Client: The target is a type II toxin-antitoxin system Phd/YefM family antitoxin from Micromonosporaceae.

Target sequence: MDNTVPIGLRPLVERHGEPVDVEDARARWSALVTAAEAGAITLITRDRYQWAALVPMSEVAEISPDLPTWPVSDARAKLGHLVGEVHNLDTRVQVLTRHRRPVAALIDPGVLVDRPEPADRLPAETLLRDGHRIELVFEPGRPGHVGPDGDVLEEPEDWFYAANAYDNRDNVIAVGVGDTLGEALLRLAAPPPVEPADNPPF

Starting nanobody: QVQLQESGGGLVQPGGSLRLSCAASGSTSSIYVMGWYRQVPGKERELVATIFSSGKRLFADSARGRFTISRGNAKNTVYLQMNNLKPEDTAVYYCWSLNTSGGDGQTWGQGTQVTVSS

Structure prediction before any mutation:
Amino acid sequence: MDNTVPIGLRPLVERHGEPVDVEDARARWSALVTAAEAGAITLITRDRYQWAALVPMSEVAEISPDLPTWPVSDARAKLGHLVGEVHNLDTRVQVLTRHRRPVAALIDPGVLVDRPEPADRLPAETLLRDGHRIELVFEPGRPGHVGPDGDVLEEPEDWFYAANAYDNRDNVIAVGVGDTLGEALLRLAAPPPVEPADNPPF
Amino acid sequence: QVQLQESGGGLVQPGGSLRLSCAASGSTSSIYVMGWYRQVPGKERELVATIFSSGKRLFADSARGRFTISRGNAKNTVYLQMNNLKPEDTAVYYCWSLNTSGGDGQTWGQGTQVTVSS
């Protein structure tokens, strides 16, 4: 982790990748805005002292006509200024538009620190809304078993909680486990993609 | 920490069978669930089958009626027996485990390629 990243923002760097400096963001601006429109979050920094997040409109908690708006091309020209306004809390949200349609926003990244990721926010709720079933189970574990001669016949097994998700044909589609039910439910999510390694698996 | 090592992948003709093995090593007493995911090229990983420390087994649609999952005698090895293989079963198969260790509690193997073609 780059030690120049404020401690409060380090979870966002781990989740969304290294921040982009304002000059690099200008050079790639159209691509970054398009990625934000598609759901990506990018951290932007000015000289490592000022910070903003480029986010999809779904991350804007309240949309009102009073919010400042900027055409995407105008925002590129003024990007350093906009990052500063967001960072200094002069304006909490800067809305970016194409043809007067909101497509993305610049916001204070601190707002994101206390939010669950969209992919992680409601794993059980998303699964239930899609028509899936979730089974909550306490797996009680087992004591070990030692035979009459002192031989260990069975090793002990610890208890745990499980959350099992099934499709409408009772096929399992996800499993989460933990020492608490909440932890099991939080872990009930599709695994992250793993990029192909330089070393093929076989 | 837990390490997982898969073996048993390869090329097989349609209708054939293959047995995948996964050996866990390290801090294995904290493993609650072991199993397999697979990744078809161009798609996300999908769950195939799991086996709980209690012996409870859960199967995804892709495994239904054709695959079985079992544990070896030492309980640190898990097997996926795949029968009546079809070309759509071609994928990289990853061994996977859930435990109480830090992070998200998951451990992954490096994967083994299964190719079903004539």

Consultant: The structures and binding effects discussed here all come from computed predictions, not measurements.

Client: Numbering sequentially along each chain, the first step changes binder Ser53 to Gly and Thr100 to Val. Is that likely to reinforce the interaction?

Consultant: No, it is likely to undermine it badly. Ser53 in CDR2 only grazes target Glu157 and Phe160, and Thr100 in CDR3 grazes target Asp179. The variant has no reliable pose, so contacts cannot explain the loss or single out an edit. The starting design remains the baseline.

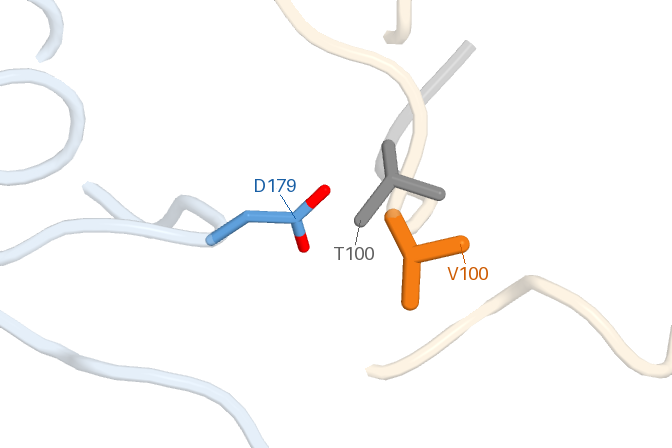
Thr100 to Val beside target Asp179, with the old side chain gray, the new one orange and target residues blue. Dashes in these pictures mark polar contacts in a single prediction; the discussion ignores those that don't recur across predictions.

Client: I only have budget for variants that improve binding. Does Ser53 to Lys qualify?

Consultant: It doesn't; predicted binding goes down. A positive charge near target Glu157 might seem attractive, but the variant cannot be placed with confidence, so there is no evidence of a salt bridge replacing serine's light contacts.

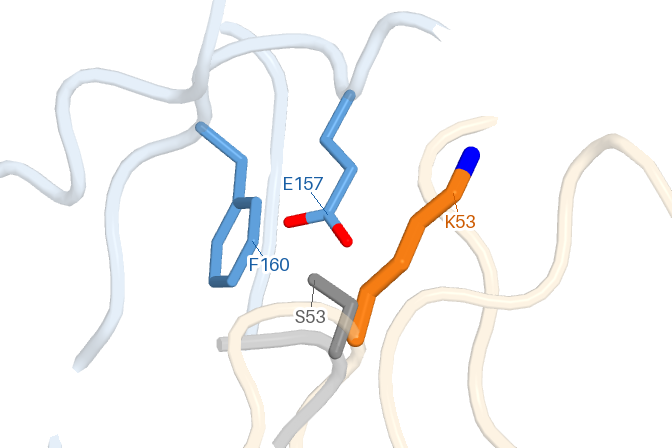
Ser53 to Lys, with target Glu157 and Phe160.

Client: Evaluate Ser54 to Tyr, Leu58 to Val and Gly103 to Gln against the baseline.

Consultant: The variant probably underperforms it by far. In CDR2, Ser54 hydrogen-bonds to target Glu139 and Leu58 rests against target Asn164 and Val172; Gly103 in CDR3 skims target Arg187. Larger residues could crowd the site, and valine could fall short of leucine's partners, but no dependable pose supports either guess.

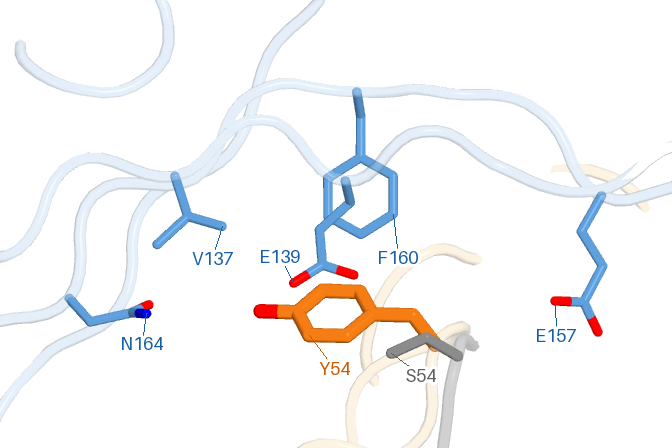
Ser54 to Tyr, with target residues including Glu139, Phe160 and Asn164.

Client: Are Tyr32 to Gln, Leu58 to Gln and Asp104 to Pro likely to reinforce the interaction?

Consultant: No, they likely weaken it greatly. Tyr32 in CDR1 lies against target Phe160 and Val177 and hydrogen-bonds to Asp179, while the backbone of binder Asp104 in CDR3 bonds to target Arg187. Glutamine may suit the nonpolar contacts at 32 and 58 poorly, and proline may distort the loop. The new pose is uncertain, and the effects cannot be separated.

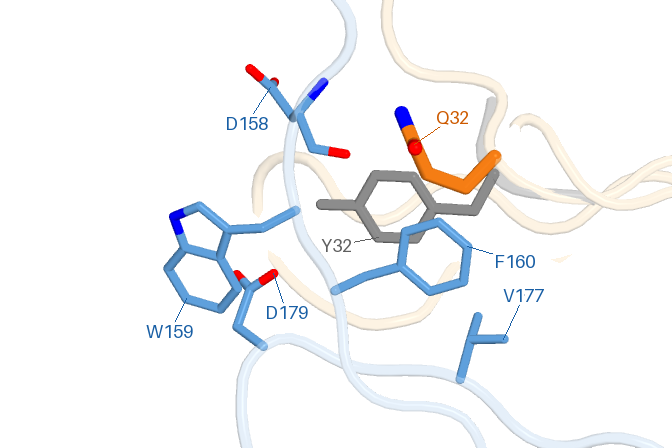
Tyr32 to Gln, with target residues including Phe160, Val177 and Asp179.

Client: Does Asp104 to Lys alone qualify for my budget?

Consultant: It doesn't; expected binding drops sharply. The existing bond to target Arg187 uses the binder's backbone, yet the side chain evidently matters. Reversing a negative charge near that arginine may cause repulsion, though there is no trustworthy pose to check.

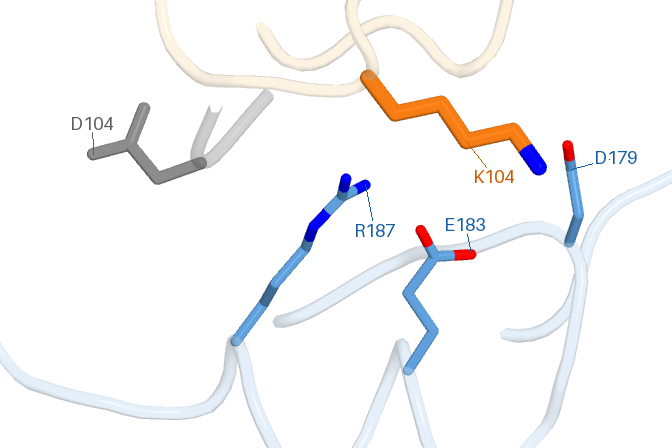
Asp104 to Lys, with target Asp179, Glu183 and Arg187.

Client: How does Gly105 to Thr compare with the baseline?

Consultant: It probably underperforms. This CDR3 glycine only brushes target Arg187, and the variant's placement is unresolved, so contacts explain little. The loop may need a backbone shape that glycine adopts more easily than branched threonine.

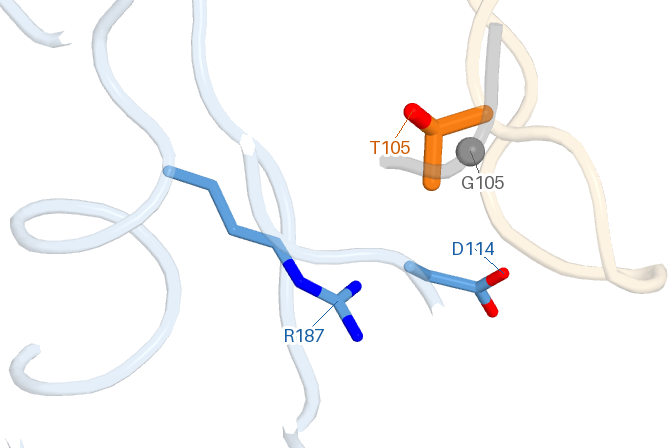
Gly105 to Thr, with target Asp114 and Arg187.

Client: The next step combines Tyr32 to Ala, Asn99 to Lys and Thr100 to Ile. Is the interaction likely to be reinforced?

Consultant: Yes, likely reinforced. Ala32 gives up the hydrogen bond to target Asp179 but still meets Phe160 and Val177. Where threonine hardly reached the target, Ile100 settles against its Asp158, Phe160 and Asp179. Asn99 only skimmed target Arg187, whereas the backbones of Lys99 and Ile100 both hydrogen-bond to it. Shrinking residue 32 may make room for isoleucine, but no edit is isolated. All three enter the baseline.

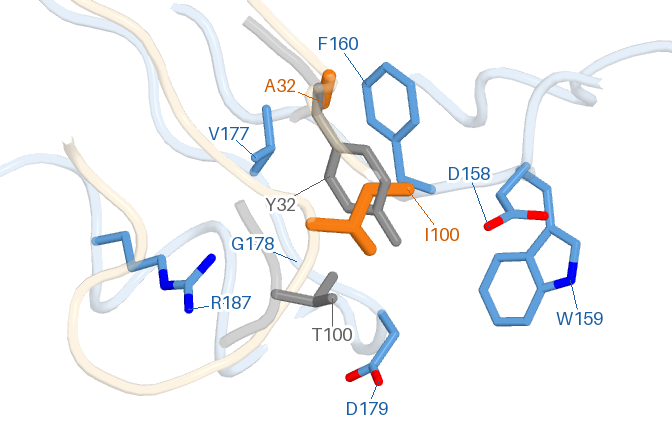
Thr100 to Ile and Tyr32 to Ala, with target residues including Phe160, Val177 and Asp179.

Client: Do Ala32 to Tyr, Val33 to Ile and Leu58 to His earn a place in the budget?

Consultant: They don't; predicted binding falls steeply. Ala32 now shares target Phe160 with binder Ile100, so restoring tyrosine could crowd that spot. Val33 in CDR1 lightly touches target Val175 and Val177, and histidine would be more polar than Leu58 beside target Val172. Without a credible pose, the cause stays open.

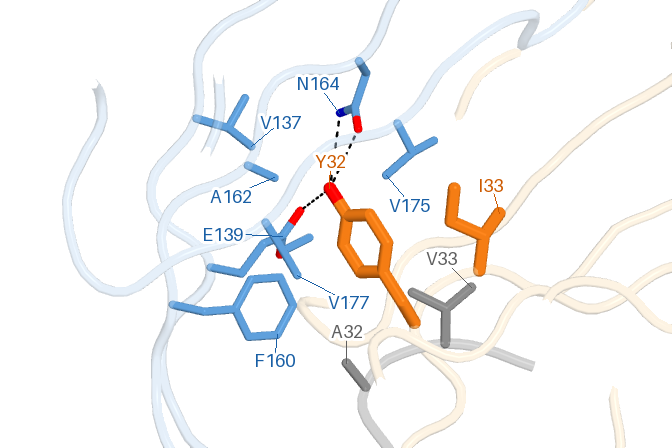
Ala32 to Tyr and Val33 to Ile, with target residues including Phe160, Val175 and Val177.

Client: Evaluate Ser53 to Ala together with Ser101 to Leu.

Consultant: The pair probably falls far below the baseline. Both serines make only glancing contacts, Ser53 with target Arg142, Glu157 and Phe160, and Ser101 in CDR3 with target Asp179 and Arg187. Each edit removes a hydroxyl near charged residues, but the variant has no settled pose, and the contacts don't explain so large a loss.

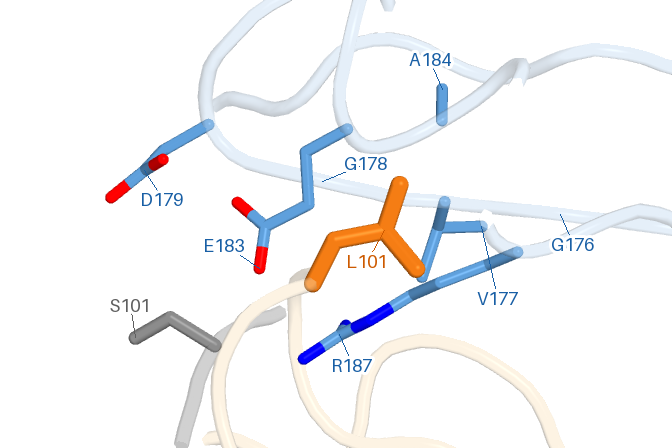
Ser101 to Leu, with target residues including Asp179, Glu183 and Arg187.

Client: Are Ser30 to Gly and Thr50 to Val likely to strengthen the interaction?

Consultant: Yes, they likely do, and both join the baseline. In CDR1, Ser30 had no steady contact, while Gly30 grazes target Asp158. In CDR2, residue 50 just reaches target Val175 before and after, and swapping its hydroxyl for a methyl may suit that nonpolar neighbor.

Elsewhere, binder Ile100 gains contact with target Gly178, and the binder's Asp104 backbone bonds to target Arg187. Binder Phe52 loses target Glu139 and Ala162, and binder Ser54 loses its bond to Glu139. This mixed exchange credits neither edit alone.

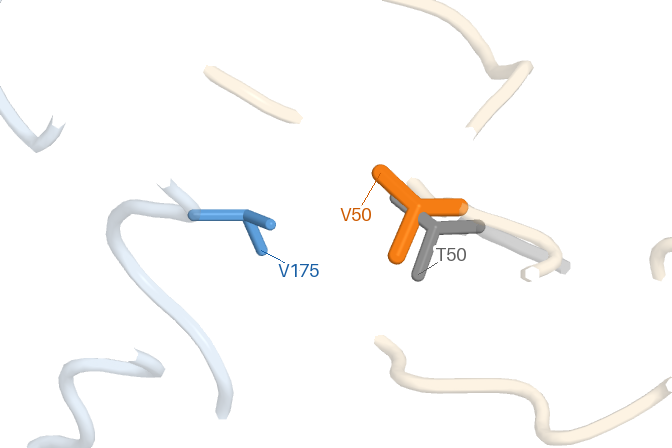
Thr50 to Val, with target Val175.

Client: Do Phe52 to Ile and Ser53 to Asn qualify for funding?

Consultant: They don't; computed binding goes far down. Phe52 in CDR2 spans target Phe160 and Val175, whereas Ile52 meets target Glu139 and Phe160, and Asn53 leans on that same phenylalanine. The binder shifts, losing the contact of its Leu47 with target Ala174 and the bond from its Asp104 to target Arg187. The aromatic ring may help seat the binder, although asparagine could share the blame.

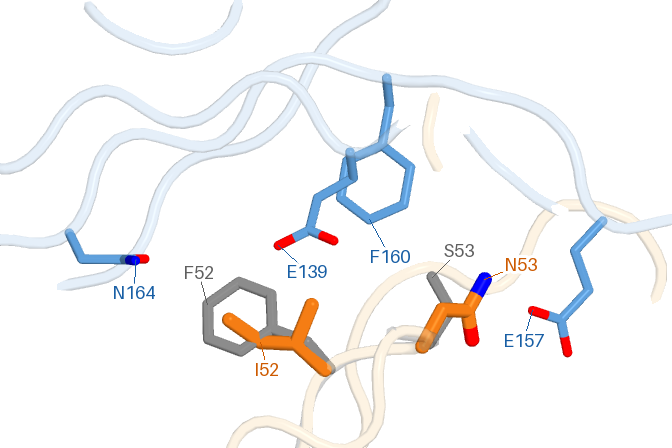
Phe52 to Ile and Ser53 to Asn, with target Glu139, Glu157, Phe160 and Asn164.

Client: Assess Leu98 to Met against the baseline.

Consultant: It probably outperforms it, and is carried forward. Methionine in CDR3 keeps leucine's contacts with target Gly176 and Val177 and adds Arg187, plausibly because its flexible, unbranched chain reaches farther. Binder Val33 also closes onto target Val177. The predicted gain comes despite binder Asp104 losing its backbone bond to target Arg187 and binder Arg71 approaching the like charge of target Arg142.

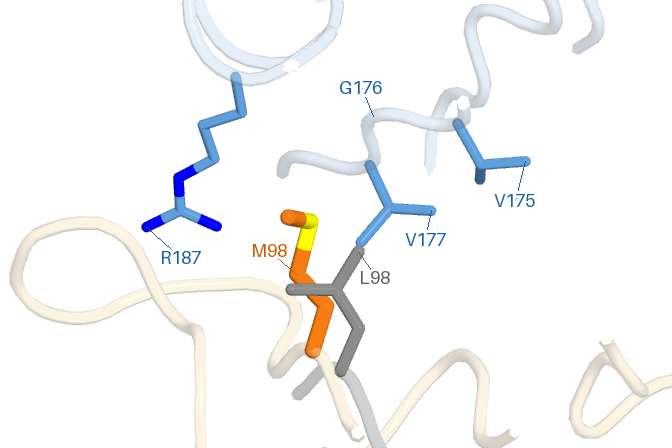
Leu98 to Met, with target Val175, Gly176, Val177 and Arg187.

Client: Is Ser53 to Arg likely to reinforce the interaction?

Consultant: No, it is likely left as is, so serine stays. Arginine turns glancing contacts with target Glu157 and Phe160 into close ones, forms a salt bridge with Glu157 and bonds to the backbone of target Asp158. Among other changes, binder Asp61 pairs with target Arg169, while binder Ile100 loses target Gly178. The cost of ordering and desolvating arginine may offset the added bonds.

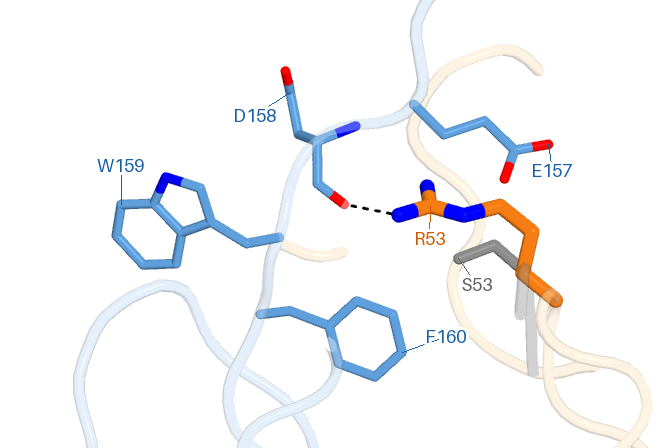
Ser53 to Arg, with target Glu157, Asp158, Trp159 and Phe160.

Client: Does Ser101 to Trp meet my budget rule?

Consultant: It doesn't; predicted binding is flat, and the baseline stands. Despite its size, tryptophan only skims target Asp179 and Arg187, as serine does. Binder Asp104 regains its bond to target Arg187 and binder Arg71 moves clear of target Arg142, with no evident net benefit.

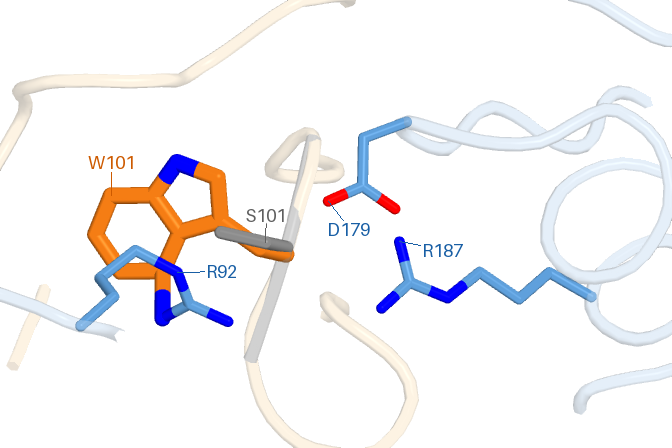
Ser101 to Trp, with target Arg92, Asp179 and Arg187.

Client: Evaluate how Gly30 to Arg affects the binder.

Consultant: It probably matches the baseline, so glycine stays. A faint contact with target Asp158 becomes a salt bridge. The same changes at binder Asp104 and Arg71 recur, while binder Ile100 loses target Gly178. A salt bridge here may offer little over each charge's interactions with water.

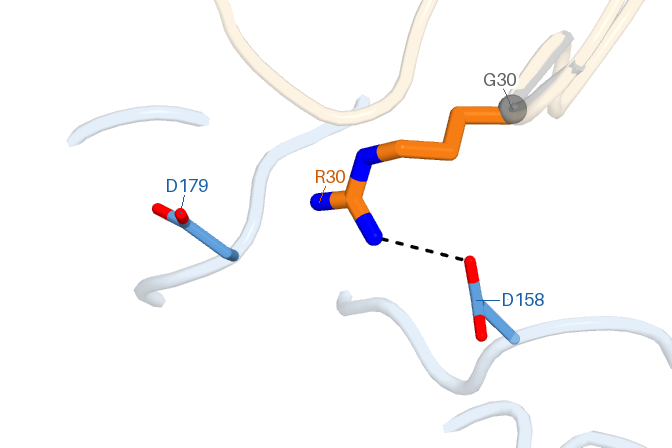
Gly30 to Arg, with target Asp158 and Asp179.

Client: Which design comes out best overall?

Consultant: The one carrying Ser30 to Gly, Tyr32 to Ala, Thr50 to Val, Leu98 to Met, Asn99 to Lys and Thr100 to Ile. It is predicted to bind far better than the start, with moderate confidence in its interface.

Its sequence: QVQLQESGGGLVQPGGSLRLSCAASGSTSGIAVMGWYRQVPGKERELVAVIFSSGKRLFADSARGRFTISRGNAKNTVYLQMNNLKPEDTAVYYCWSMKISGGDGQTWGQGTQVTVSS

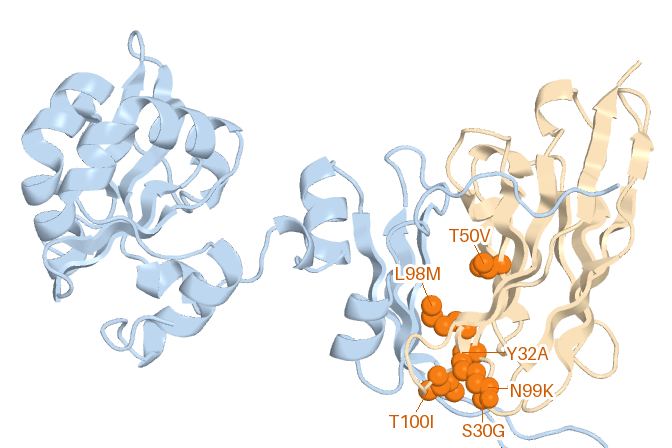
The whole final complex, target pale blue and binder pale orange, with side chains that differ from the start as orange spheres.

Client: What does this target want from a binder?

Consultant: The predictions favor nonpolar side chains covering target Phe160 and the strand from Val172 to Gly178. Binder Ala32, Val33, Leu47, Phe52, Leu58, Trp96, Met98 and Ile100 supply them. Flexible methionine at 98 is the only isolated gain. A small residue at 32 with Lys99 and Ile100 is favored as a set, as is Gly30 with Val50.

Polar contacts surround that patch. Binder Phe59 and Ile100 pair backbone to backbone with target Val172 and Asp179, respectively, and the CDR3 backbone bonds to target Arg187. Binder Asp61 and Arg64 hold target Asn171, while binder Lys56 and Lys75 form salt bridges with target Glu135 and Glu157.

On the binder, the predictions argue against lysine at 53 or 104 and threonine at 105. They also favor keeping Phe52 and Leu58, although those change only alongside other edits. No tested replacement improves on Ser53, and neither extra salt bridges from 30 or 53 nor bulk at 101 brings an expected gain.